# Fitting a nanobody to a DUF3237 protein

A tryptophan on a helix of the target, a DUF3237 domain-containing protein from the Terrabacteria group, sits among aromatic side chains of the starting nanobody. Beside it, target strands meet the binder's CDR loops.

Target sequence: MGLPDGTTLGDIRYTLQTDAGDLLYAQSRGVRHGSAEVLARLGRGEDVDASEYTFRTSTQIETDAADLAWLNKGVFVSVGGRQAGTVIYETYLVG

Starting nanobody: QVQLQESGGGLVQAGGSLRLSCAASGTLSNVIFMGWYRQAPGKEREFVAAISRGGGAIYADSVKGRFTISRDNAKNTVYLQMNSLKPEDTAVYYCAVIRLFLEQPSLYIYWGQGTQVTVSS

All structures here are predicted, and every verdict on binding is computed from them rather than measured. Numbering is sequential along each chain, not by an antibody scheme. Each variant mutates the running best, initially the starting nanobody.

## CDR2 and CDR3 across the helix and strands

Binder Ile58, in CDR2, touches target Trp70, Lys73 and Leu93. Is Ile58Phe affinity-enhancing, affinity-reducing or affinity-neutral?

Result: Affinity-neutral, as modelled. Phenylalanine meets the same partners, suggesting that extra bulk adds little here.

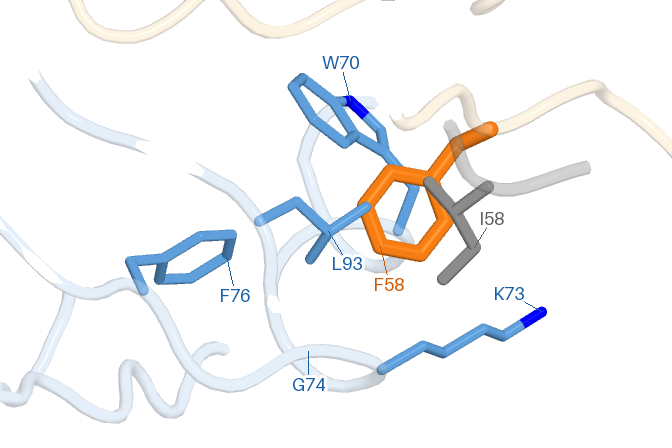
Ile58Phe near target Trp70, Lys73 and Leu93, with the old side chain gray, the new one orange and target residues blue. Throughout, dashed lines are the polar contacts of just the one model drawn; the description keeps to bonds found in a majority of the models.

Binder Gly54, in CDR2, grazes target Thr91 and Tyr92. What does Gly54Tyr do to binding?

Result: It leaves predicted binding about unchanged. The tyrosine reaches target Glu90, but binder Ser52 loses its hold on target Tyr92 and Leu93, perhaps cancelling the gain.

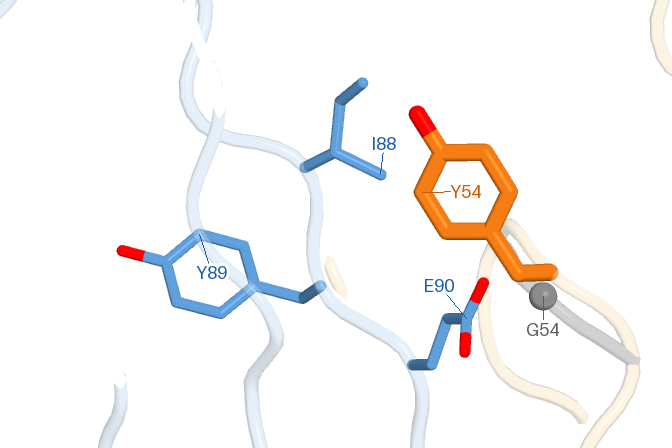
Gly54Tyr near target Tyr89 and Glu90, with the old binder overlaid on the new pose.

Binder Leu100, in CDR3, rests against target Leu16. Is Leu100Phe likely to reinforce the interaction?

Result: No, it is predicted to stay much as it is. The ring keeps target Leu16 and adds Tyr89, without evident benefit.

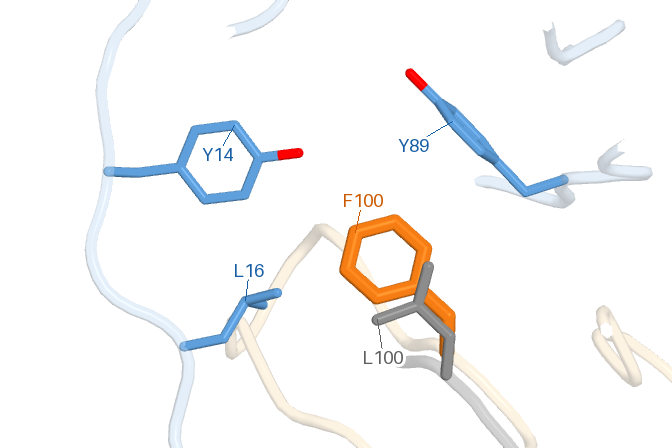
Leu100Phe beside target Tyr14, Leu16 and Tyr89.

Binder Ser106, in CDR3, lightly brushes target Leu16 and Gln17. How should the effect of Ser106Asp be categorised?

Result: Affinity-reducing in the prediction. Aspartate only skims target Leu16, while binder Leu107 loses its backbone hydrogen bond to target Gln17 and binder Tyr108 leaves target Asp19. A negative charge near that acidic residue may unsettle the loop.

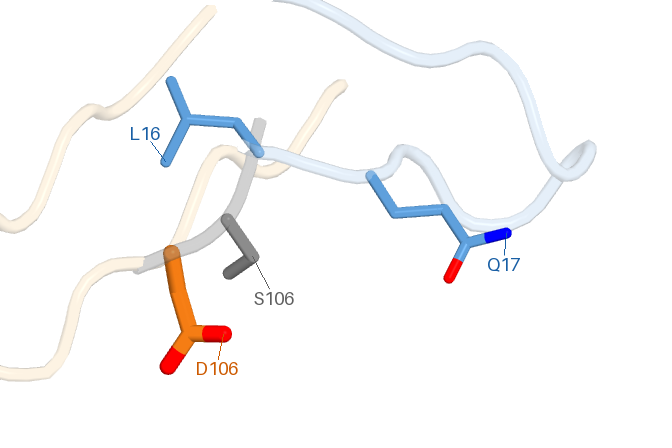
Ser106Asp beside target Leu16 and Gln17.

Binder Ser52, in CDR2, contacts target Tyr92 and Leu93, hydrogen-bonding to the latter's backbone. Binder Leu102, in CDR3, lies against target Tyr89. How does Ser52Asp/Leu102Ile affect binding?

Result: It greatly enhances predicted binding and becomes the running best. Asp52 keeps the hydrogen bond and the contact with target Tyr92, while Ile102 touches both target Tyr14 and Tyr89. Binder Phe33 also gains target Leu93. A carboxylate may accept the hydrogen bond more strongly, and isoleucine's branching may suit the two rings, but neither mutation is tested alone.

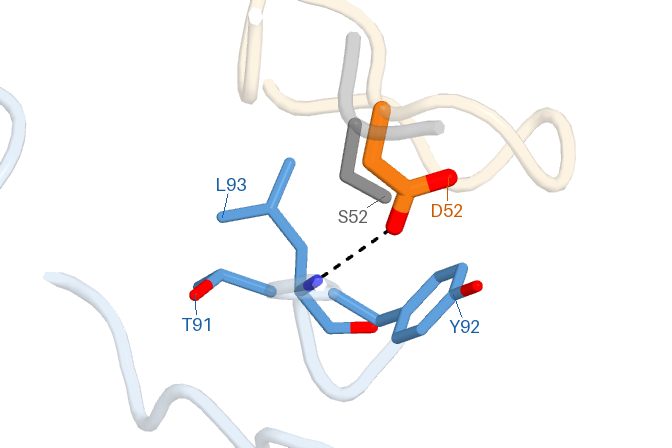
Ser52Asp beside target Thr91, Tyr92 and Leu93.

## The hydrophobic contacts of CDR1 and CDR3

Binder Phe33, in CDR1, touches target Trp70, Phe76 and Leu93. Binder Leu107, in CDR3, touches target Thr18 and Leu68 and forms backbone hydrogen bonds with Gln17 and Asp19. Is Phe33Tyr/Leu107Phe likely to reinforce the interaction?

Result: No, it is predicted to undermine it. Tyr33 exchanges target Leu93 for Leu71, and Phe107 meets target Leu16, Thr18, Leu24 and Leu71 without the backbone bonds. The binder moves, and its Arg45 loses a salt bridge to target Asp67. The larger side chains may force this movement, though either could be responsible.

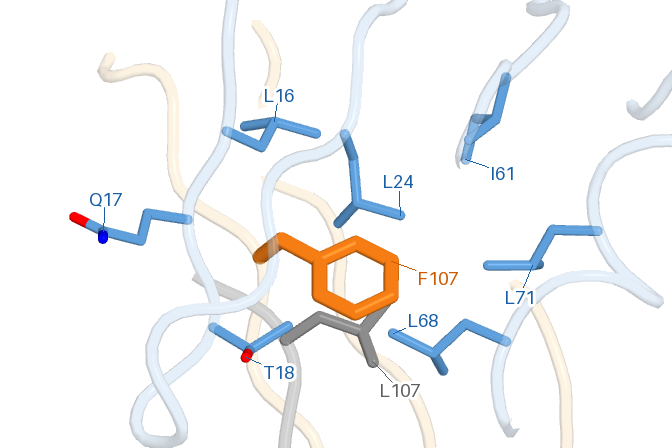
Leu107Phe among target Leu16, Thr18, Leu24, Leu68 and Leu71.

Binder Ile102 spans target Tyr14 and Tyr89. Does Ile102Lys enhance affinity, reduce it or leave it alone?

Result: It reduces predicted affinity. Lysine keeps target Tyr89 but loses Tyr14, and binder Leu100 and Glu103 lose contacts too. A flexible, charged chain probably suits this aromatic patch less well than a compact hydrophobic one.

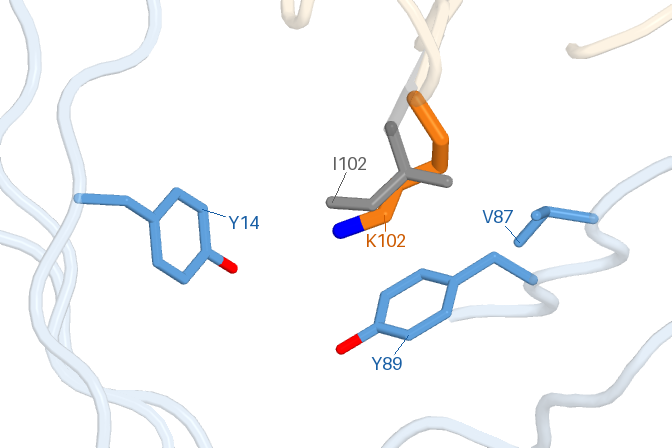
Ile102Lys beside target Tyr14, Val87 and Tyr89.

Binder Leu107 lies against target Thr18 and Leu68, its backbone paired with Gln17 and Asp19. What does Leu107Arg do to binding?

Result: It severely impairs modelled binding. Arginine forms a salt bridge with target Asp19, but the backbone pairing disappears, the binder repositions, and its Ile102 leaves both target tyrosines. Both replacements of Leu107 lose the pairing, suggesting that leucine's fit helps keep the loop aligned.

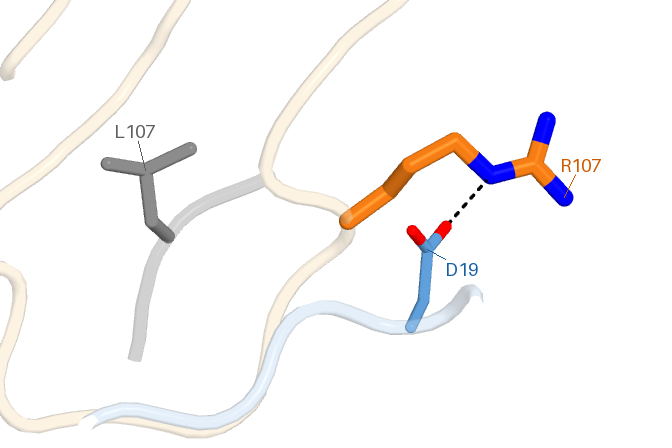
Leu107Arg near target Asp19, with the old binder overlaid on the new pose.

## Along the target's C-terminal strand

Binder Asp52 touches target Tyr92 and hydrogen-bonds to the Leu93 backbone, while binder Gly54 just reaches that tyrosine. Is Asp52Asn/Gly54Leu likely to strengthen the interaction?

Result: No, it is expected to weaken it greatly. Asn52 bonds to the backbone of target Thr91 instead, and Leu54 leans on target Tyr92. Binder Ile32 and Phe33 lose target Thr91 and Leu93, respectively. Position 54 tolerates tyrosine in the starting design, which casts suspicion on Asp52Asn without isolating it.

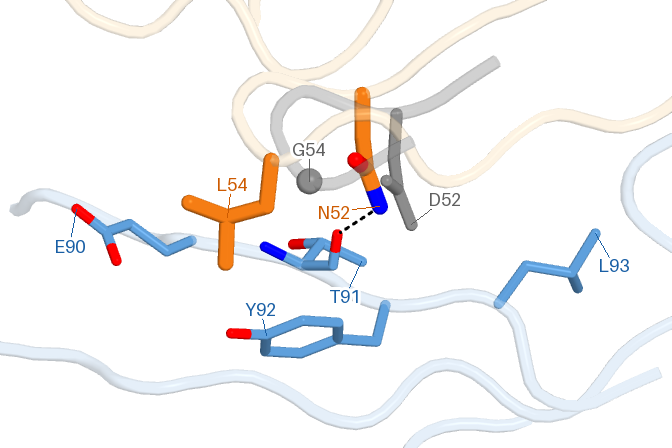
Asp52Asn/Gly54Leu along target Glu90, Thr91, Tyr92 and Leu93.

Binder Gly56, in CDR2, has only faint contact with target Leu93. Which affinity category fits Gly56Arg?

Result: Strongly affinity-reducing, as computed. Arginine hydrogen-bonds to the backbone of target Gly95, but binder Leu100 and Leu107 lose contacts over in CDR3. CDR2 may need glycine's backbone freedom, though the local contacts do not explain the loss.

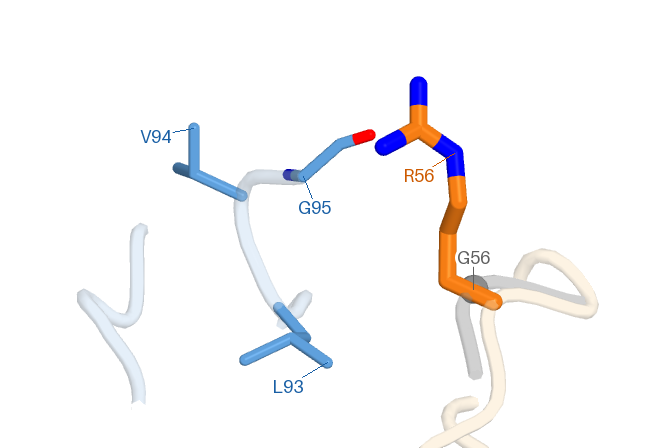
Gly56Arg near target Leu93, Val94 and Gly95.

In the running best, binder Arg53 of CDR2 only skims target Glu90 and Tyr92. How does Arg53Lys affect binding?

Result: Predicted binding is essentially unchanged. Lysine forms a salt bridge with target Glu90, but the cost of drawing both charges away from water may offset their attraction.

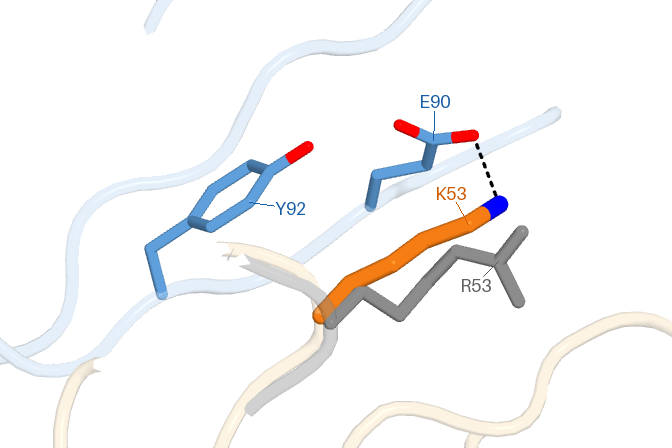
Arg53Lys beside target Glu90 and Tyr92.

Binder Glu103, in CDR3, rests on target Val87. Is Glu103Tyr likely to reinforce the interaction?

Result: No, the prediction leaves it about as it is. Tyrosine keeps the same contact, which apparently needs neither a charge nor a ring in particular.

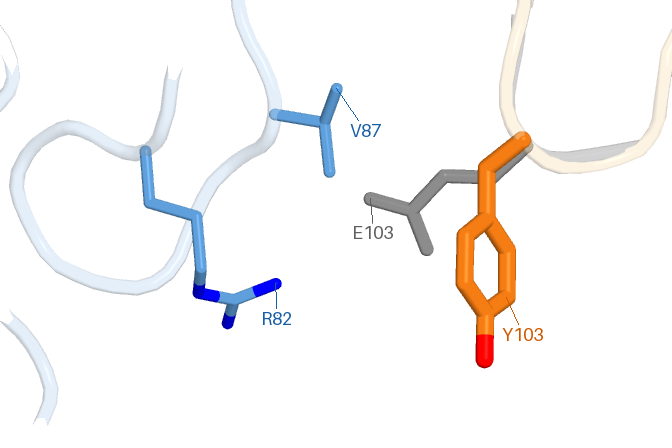
Glu103Tyr beside target Arg82 and Val87.

## Beside the target's tryptophan

Binder Ile58 still contacts target Trp70, Lys73 and Leu93. Is Ile58Ala affinity-enhancing, affinity-reducing or affinity-neutral?

Result: Affinity-enhancing in the prediction, and it becomes the running best. Alanine keeps target Trp70 and Leu93 and releases Lys73. Isoleucine and phenylalanine both reach that lysine and fare alike, so a small side chain may relieve crowding.

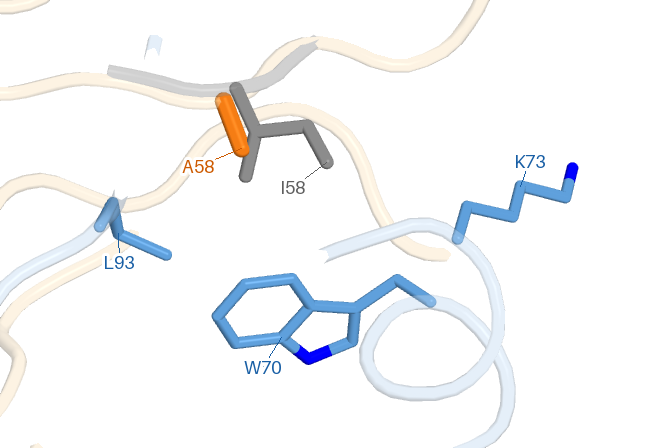
Ile58Ala beside target Trp70, Lys73 and Leu93.

Binder Ala58 now touches target Trp70 and Leu93, and binder Ile102 meets target Tyr14 and Tyr89. What does Ala58Phe/Ile102Gly do to binding?

Result: It greatly impairs predicted binding. Phe58 restores the contact with target Lys73, while Gly102 loses both tyrosines and merely grazes target Val87. Renewed bulk at 58 and missing hydrophobic contact at 102 could both contribute, in unknown shares.

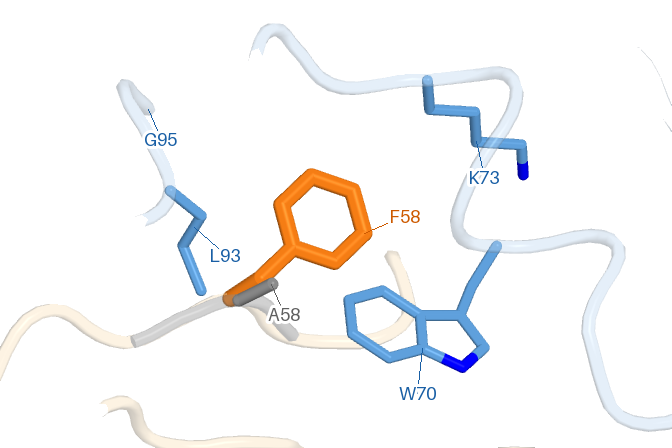
Ala58Phe among target Trp70, Lys73, Leu93 and Gly95.

## Where the loops meet the strands

Binder Ser106 makes only glancing contact with target Leu16 and Gln17. Is Ser106Pro likely to reinforce the interaction?

Result: No, it is predicted to undermine it severely. Proline presses closer to both residues, but binder Pro105 slips from target Leu16 to Thr18 and Asp19. Aspartate here also disturbs neighbouring contacts, so serine may matter for the loop shape it permits.

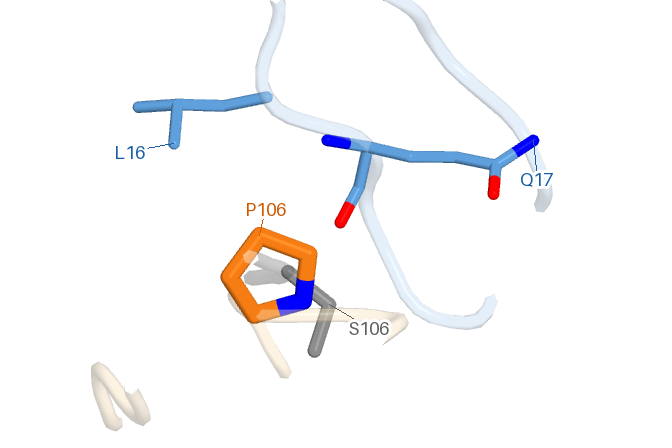
Ser106Pro beside target Leu16 and Gln17.

Binder Gly54 scarcely reaches target Tyr92. How does Gly54Ser affect binding?

Result: It leaves computed binding about the same. Serine settles against that tyrosine, and binder Phe33 gains target Thr91. As with Gly54Tyr, added contact here seems to bring little.

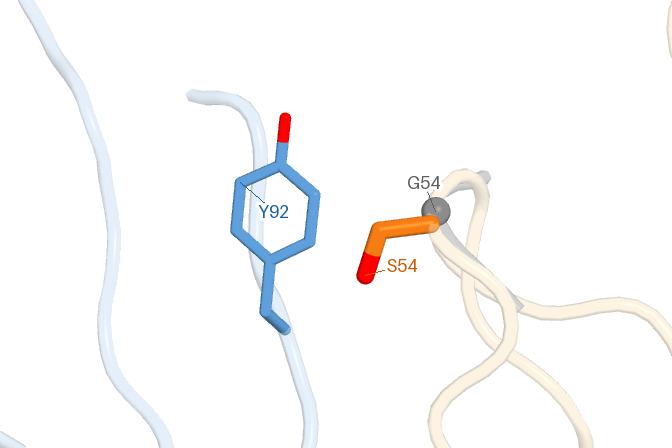
Gly54Ser beside target Tyr92.

Binder Pro105, in CDR3, lies against target Leu16. How should the effect of Pro105Arg be categorised?

Result: Affinity-enhancing, as modelled, and it becomes the running best. Arginine keeps target Leu16, adds Tyr14 and forms a backbone hydrogen bond with Gln17, although binder Ala58 loses target Leu93. Unlike proline, arginine has a backbone NH and a long side chain. No salt bridge appears at this position, so backbone pairing and reach are likelier reasons than charge.

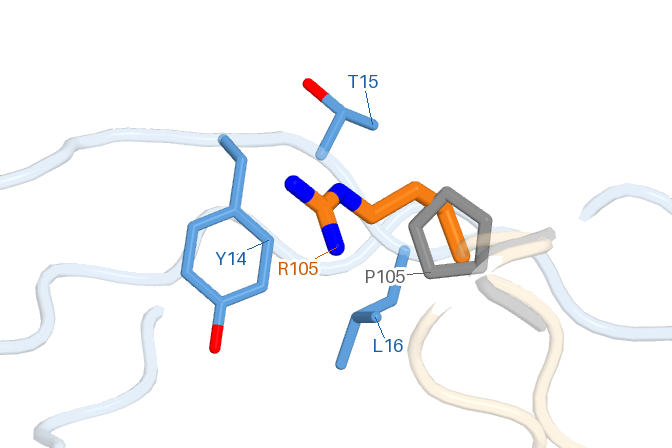
Pro105Arg beside target Tyr14, Thr15 and Leu16.

## The whole interface

The best design overall carries Ser52Asp/Ile58Ala/Leu102Ile/Pro105Arg. It is predicted to bind far better than the start, and its interface is modelled with confidence.

Final sequence: QVQLQESGGGLVQAGGSLRLSCAASGTLSNVIFMGWYRQAPGKEREFVAAIDRGGGAAYADSVKGRFTISRDNAKNTVYLQMNSLKPEDTAVYYCAVIRLFIEQRSLYIYWGQGTQVTVSS

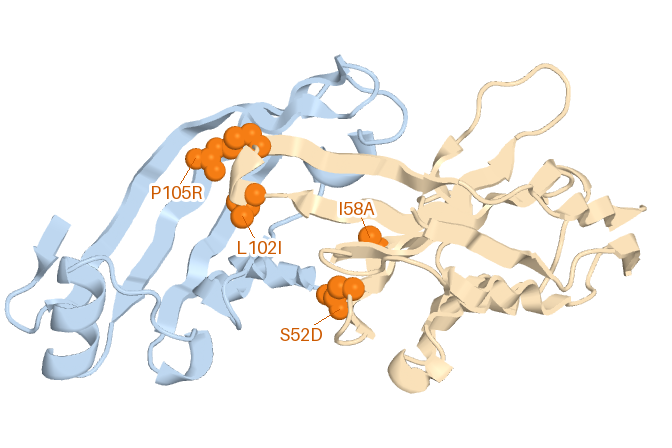
The final complex, with the target pale blue, the binder pale orange and side chains that differ from the start as orange spheres.

The predictions favor a CDR3 that pairs its backbone with target Gln17 and Asp19 while covering nearby hydrophobic side chains. In the binder, that means arginine at 105, serine at 106 and leucine at 107, with isoleucine at 102 spanning target Tyr14 and Tyr89. In CDR2 they favor aspartate at 52 against the backbone of target Leu93, although its benefit is seen only together with Leu102Ile, along with glycine at 56 and a small alanine at 58.

Binder Phe33, Tyr37, Phe47 and Ala50 surround target Trp70, and binder Arg45 pairs with target Asp67. These contacts are present from the start, but none is tested alone. Binder positions 53, 54, 100 and 103 accept the single mutations tried, without predicted gain.

The predictions disfavor lysine at binder position 102, arginine at 56 or 107, and aspartate or proline at 106. More broadly, they argue against gaining a local contact or salt bridge at the expense of CDR3's backbone pairing and hydrophobic fit.